# A nanobody against a CheW-like domain-containing protein from *Priestia koreensis*

Target sequence: MLVNKSVIVKVGEEEFAIQVDYVISIERMQPYRRFPGPEGLLKGMMQVRGEVIPIMSLANYFGERHDKEEQEQRIVVIEYHHKVIGVIVDEATDVVTIEPTNVQKIQEMETVKLGERMIILLDVPSIINKAILS

Starting nanobody, numbered sequentially like the target: QVQLVESGGGLVQAGGSLRLSCAASGITSSIVVLGWYRQAPGKERELVAGIPIEFGTTYYADSVKGRFTISRDNAKNTVYLQMNSLKPEDTAVYYCAAILRSSPDFDYWGQGTQVTVSS

A model of the two together, with the target as the first chain:
């Protein structure tokens, strides 16, 4: 498995890496059925390529705030063990290769430094499992 | 095709409690969200609470957080709304509604059950 490539996304001031193997697609923001309570993890349901998936707030998961207006945001569609969700991000900027030896653990989070950028590796299994178990 | 049947409405004094039930039948494997709306006289329908079927994350309108709890019994295809600390402003017709895999909208609705909270 050559799974070192990751999509870099921004949510507010933070950058996250999402391993490409989890990524189904990156979509422009589009209208979706919204649920009340914008501070909640679950924001609503969106039809993407003929399937209705839950839209989750990555910002609320990490205690961040978005820098972009909603219509400029992106949806990263991720999958783990046949469960599919969309996460809201401000930007999807690059695809980078992350060497496993450059990953360090800080406060229970895996991170990597790329130049001056500190990038948090997104634990996709944990996010999807928390959504299922919650 | 999905059919939704509500029950449990009634008259209750302020501060009291009621538990609403919604039984789903038909092609229930296509349901992705079950939720509760309410409509007070002269007001638009308001989404009160919802629960995605394959995810345990729930949501609540700000006006009911801490007082209402949505829950589900998978074995009976039934969703519940436990309403505590009821206020006169909770008076409304409460509707069960569903989102199916084919559309992100709440397109399937029950007939509604009246909840009346007296002062």

All structures and outcomes here were computed, and none was confirmed by experiment.

## 1. T57S+P104I

T57S+P104I loosened the binder's predicted hold on the target. In CDR2, T57 had touched target L42 and hydrogen-bonded to the target backbone at A131. In CDR3, P104 had rested against target M46 and Q47. The variant had no reliable pose to explain the loss, and the starting design remained the baseline.

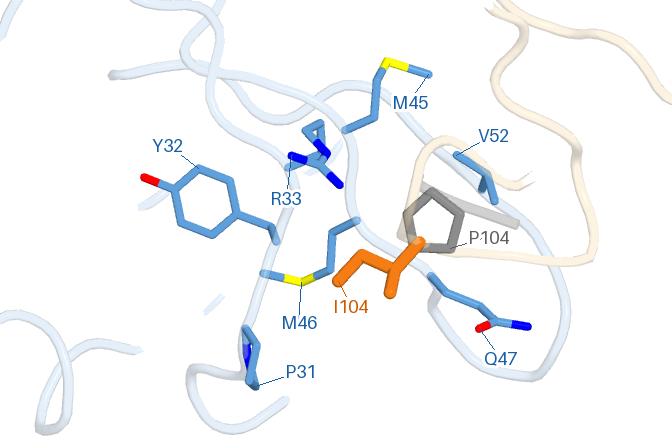
P104I near target R33, M46 and Q47, with the old side chain gray, the new one orange and target residues blue. Here and below, any dashes link polar atoms that lie close in one sampled model; the text follows the consensus of the predictions, so the two can differ.

## 2. P52S+Y59L

P52S+Y59L brought a loss in predicted affinity and was dropped. In CDR2, P52 had met target L42, while Y59 lay against target F35 and P36. Removing both rings may have weakened this nonpolar contact, though the variant could not be placed with confidence.

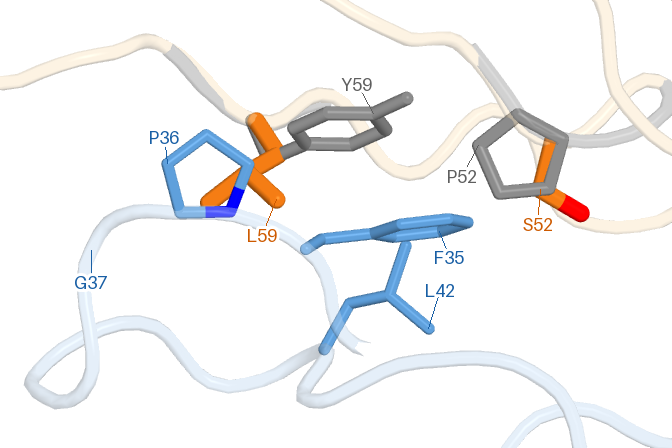
Y59L and P52S laid onto the earlier pose, near target F35, P36 and L42.

## 3. P52I+T57S

P52I+T57S gave a gain in modelled complex formation and became the baseline. I52 kept target L42 and added M45, plausibly because a longer aliphatic side chain suited this hydrophobic patch. S57 gave up target L42 but hydrogen-bonded to the backbone of both A131 and I132, while binder G56 lost its bond to the latter.

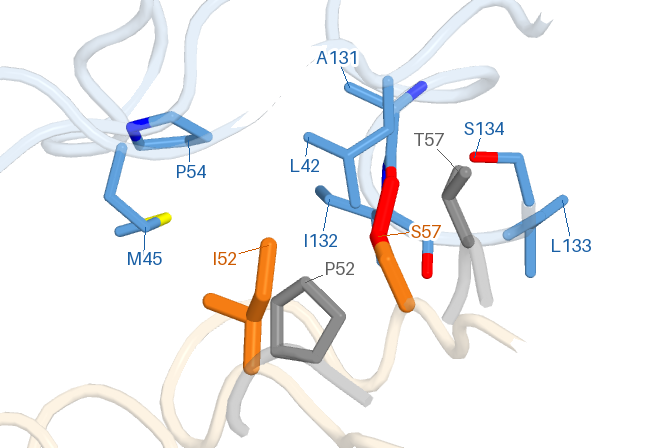
T57S and P52I beside target L42, M45, A131 and I132.

## 4. Y59N+F106E

Y59N+F106E was predicted to bind far less strongly than the baseline and was discarded. Both Y59 and CDR3's F106 had leaned on target F35. No dependable pose emerged, but polar replacements probably made poor partners for that ring.

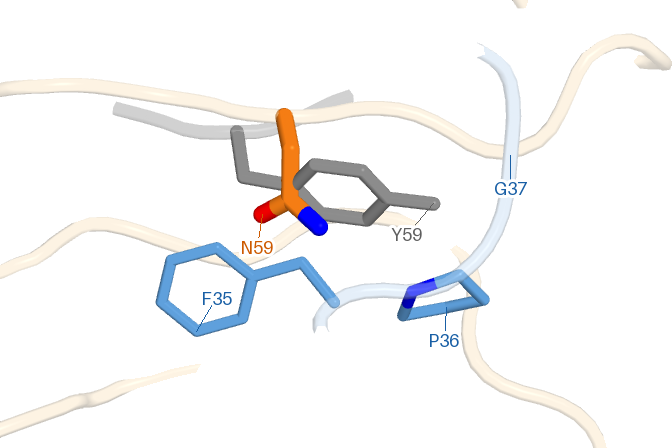
Y59N near target F35, P36 and G37.

## 5. R101Y+D105P

With R101Y+D105P in CDR3, the predicted hold was much looser, so the baseline stood. R101 had only grazed target Q47 and G50 through V52, whereas D105 had formed a salt bridge with target R33. Proline could not supply that charge, although the uncertain pose left the cause open.

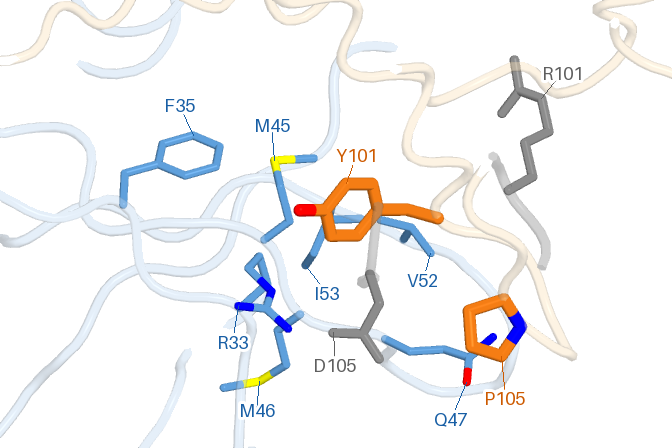
R101Y and D105P laid onto the earlier pose, near target R33, Q47 and V52.

## 6. F55L+S57K

F55L+S57K lowered computed affinity and was not kept. In CDR2, L55 retained target P54, K83, I85 and I132 but lost A131. K57 traded serine's hydrogen bonds for one to the backbone of target S134, and touched L42 and I132. Binder I52 lost target L42, perhaps crowded out by the lysine.

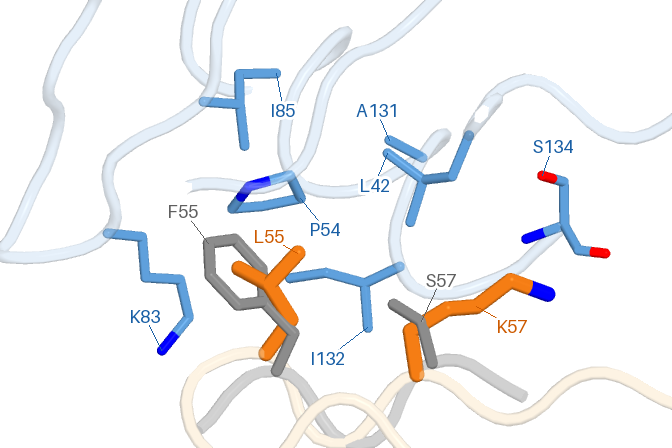
F55L and S57K among target L42, P54, K83, I85, I132 and S134.

## 7. I52L+R101Y

I52L+R101Y caused a large loss in predicted complex formation and was set aside. I52 had contacted target L42 and M45, but the variant yielded no trustworthy pose. R101Y had now appeared in two large losses, making it a suspect without isolating it.

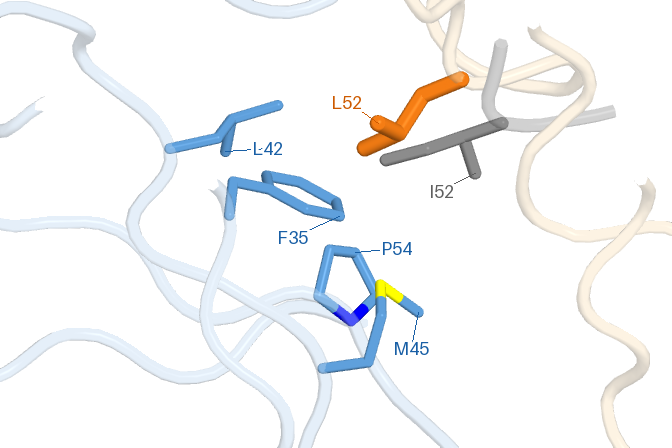
I52L near target F35, L42, M45 and P54.

## 8. S57T+S103N

S57T+S103N was expected to bind much more weakly, leaving the baseline unchanged. S57 had bonded to the backbone of target A131 and I132, and CDR3's S103 had only brushed target Q47 and V52. Both edits added bulk, but without a credible pose the loss went unexplained.

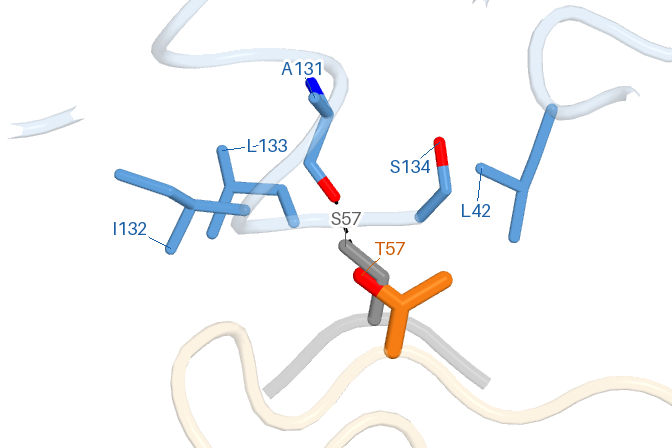
S57T near target L42, A131 and I132.

## 9. I52L+Y59I

I52L+Y59I tightened the predicted hold and became the baseline. L52 kept target L42 and M45 and extended to P54. I59 preserved tyrosine's contacts with target F35 and P36 and added L42. Together they appeared to cover the hydrophobic patch more fully, which also cast more suspicion on R101Y in variant 7.

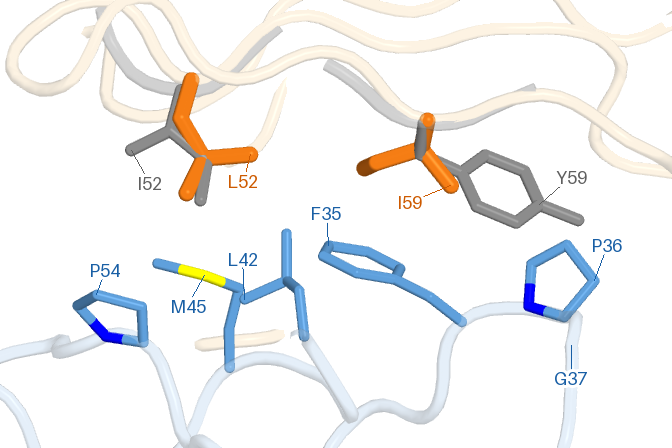
I52L and Y59I against target F35, P36, L42, M45 and P54.

## 10. L52V+P104I

L52V+P104I reduced predicted affinity and was dropped. The shorter V52 held only target M45, losing L42 and P54. I104 gave up target M45 but added Y32, R33 and V52, with a backbone hydrogen bond to R33. Lost coverage or a less rigid CDR3 may have outweighed these additions.

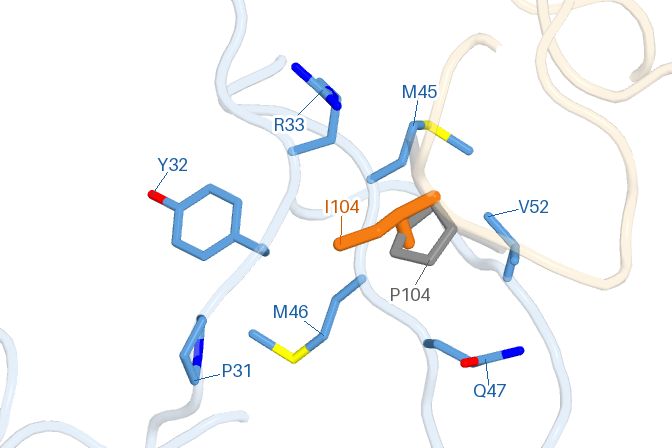
P104I beside target Y32, R33, M46, Q47 and V52.

## 11. F55L+P104I

F55L+P104I sharply impaired modelled complex formation and was not retained. L55 kept only target P54 and I132, losing K83, I85 and A131. I104 again bonded to target R33, but binder L52 lost target L42 and P54, and binder E54 lost contact with target K83. The smaller residue at 55 may have left CDR2 poorly seated.

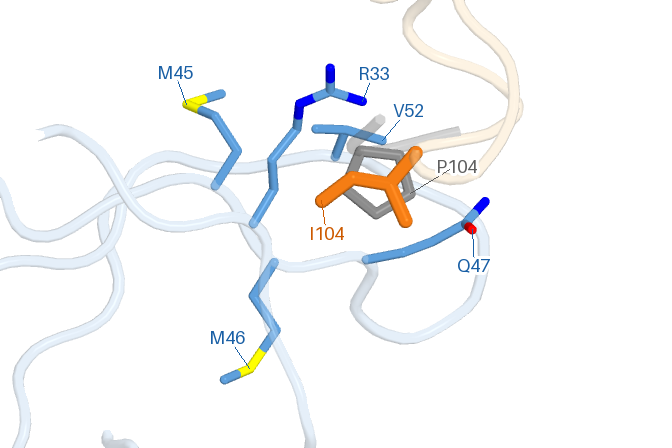
P104I beside target R33, M45, M46, Q47 and V52.

## 12. I59F+D107E

I59F+D107E was predicted to bind more strongly and became the baseline. F59 touched the same target residues as isoleucine: F35, P36 and L42. Binder V33 and I99 gained target F35, and framework A61 gained target P36. Neither residue at CDR3 position 107 made a lasting contact, so the aromatic ring was the likelier cause, though it was not tested alone.

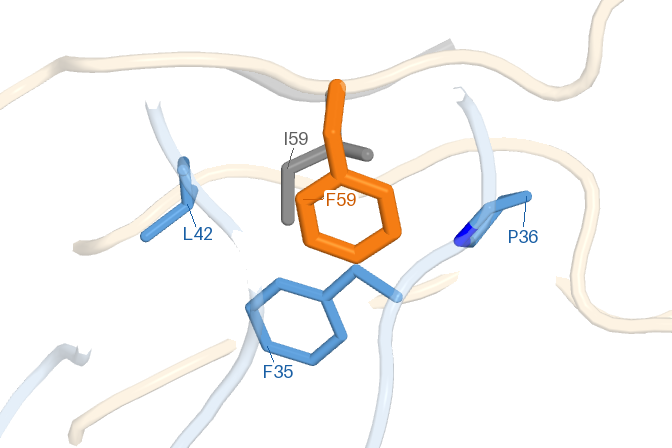
I59F against target F35, P36 and L42.

## 13. S57L+I99P

Under S57L+I99P the computed hold was far looser, and the baseline stood. L57 exchanged the hydrogen bond to target A131 for nonpolar contact with L42 and M56. In CDR3, P99 lost isoleucine's contacts with target F35 and M45. Binder P104 also left target M46, Q47 and V52, suggesting a displaced loop.

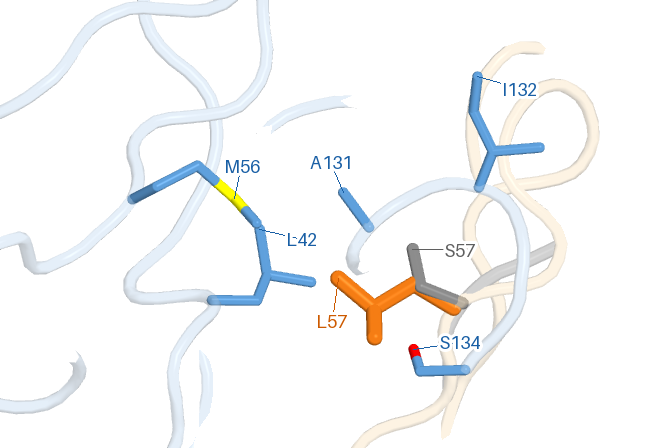
S57L near target L42, M56 and A131.

## 14. V33M+F59W

V33M+F59W produced a large drop in predicted affinity and was discarded. In CDR1, M33 kept target F35 but lost M45. W59 added a hydrogen bond to the backbone of target P36 but lost L42. Binder L47 and A61 lost target P36, and binder E54 lost its salt bridge with target K83. The larger side chains may have shifted the binder.

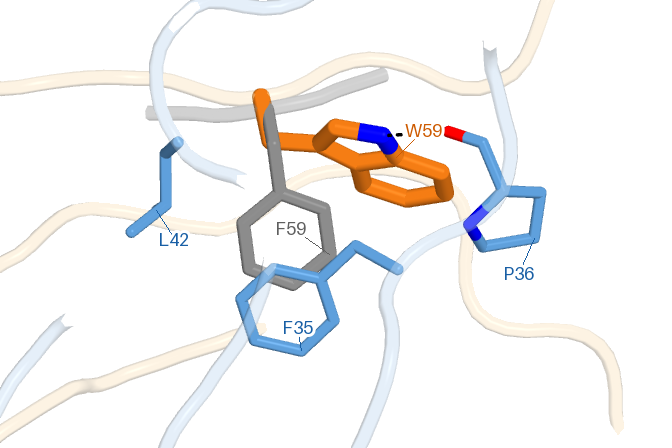
F59W near target F35, P36 and L42.

## 15. S57D+S103D

S57D+S103D greatly reduced predicted complex formation and was dropped. D57 touched target A131 and I132, with its hydrogen bond moving from the former to the latter. D103, like serine, only skimmed target Q47 and V52. The salt bridge to target K83 disappeared, and binder F59 lost target L42. Charges beside largely nonpolar surfaces were plausibly costly.

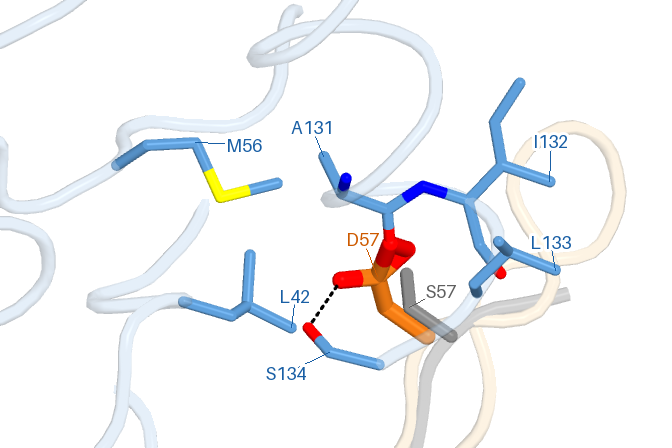
S57D near target L42, A131 and I132.

## 16. F59Y+P104I

F59Y+P104I was modelled as binding far less strongly and was not kept. Y59 retained target F35 and P36 but lost L42. I104 bonded to target R33 once more while losing M46 and Q47. Every variant carrying P104I had fared worse, suggesting that proline's rigidity mattered, though the edit never appeared alone.

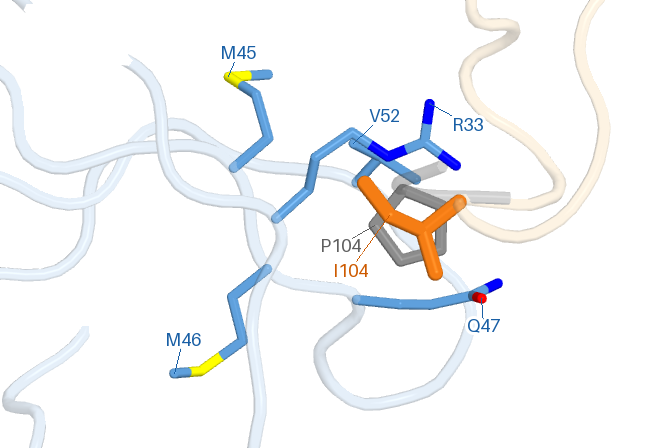
P104I near target R33, M45, M46, Q47 and V52.

## 17. G56A+R101W

G56A+R101W left the predicted hold much looser, so the baseline stayed. In CDR2, G56 had lightly touched target I132, and R101 had also been peripheral. The variant's pose was unresolved. Alanine may have strained the loop, or tryptophan may have fitted poorly, as suspected for tyrosine at 101.

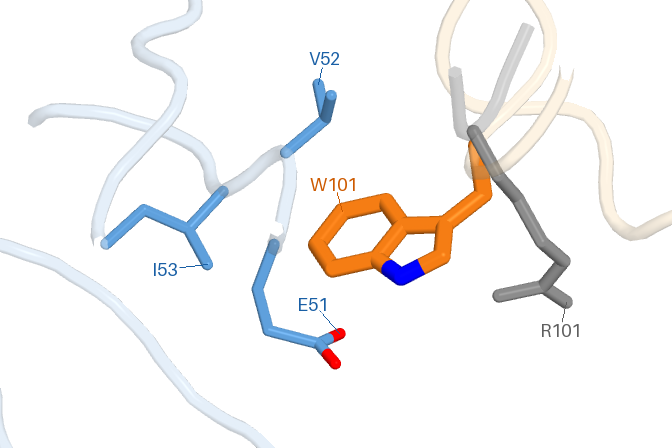
R101W laid onto the earlier pose, near target E51, V52 and I53.

## What the target wants from a binder

Variant 12 was the best overall, carrying P52L+T57S+Y59F+D107E relative to the start. Its interface was modelled with confidence, and its predicted binding was far better than the starting design's.

Final sequence: QVQLVESGGGLVQAGGSLRLSCAASGITSSIVVLGWYRQAPGKERELVAGILIEFGSTFYADSVKGRFTISRDNAKNTVYLQMNSLKPEDTAVYYCAAILRSSPDFEYWGQGTQVTVSS

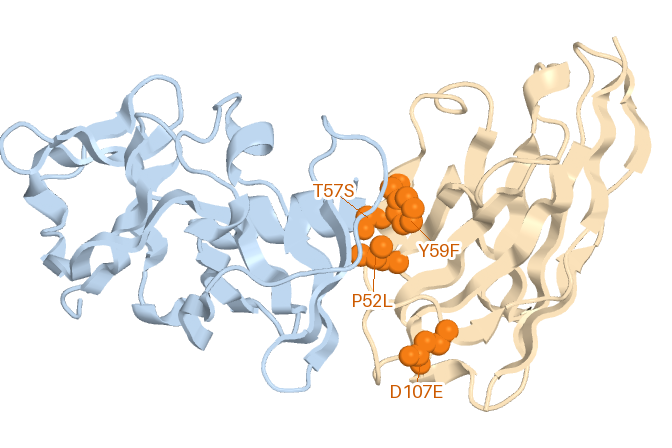
The final complex, with the target pale blue, the binder pale orange and side chains that differ from the start as orange spheres.

The predictions favored close hydrophobic coverage of target F35, P36, L42, M45 and P54. On the binder, this meant leucine at 52 and phenylalanine at 59, supported by V33, L47, A61, I99 and F106. They also favored keeping binder F55 against target P54, K83, I85 and I132, and binder P104 against target M45, M46, Q47 and V52.

Polar contacts completed the modelled interface. A small hydroxyl-bearing serine at binder 57 bonded to the backbone of target A131, while the backbones of binder T58 and S102 bonded to target S134 and Q47. Acidic binder residues E54 and D105 paired with target K83 and R33.

The predictions disfavored long or charged residues at binder 57, leucine at 55, asparagine or tryptophan at 59, aromatics at 101, proline at 99 or 105, and isoleucine at 104. Because all edits came in pairs, these preferences remained inferences.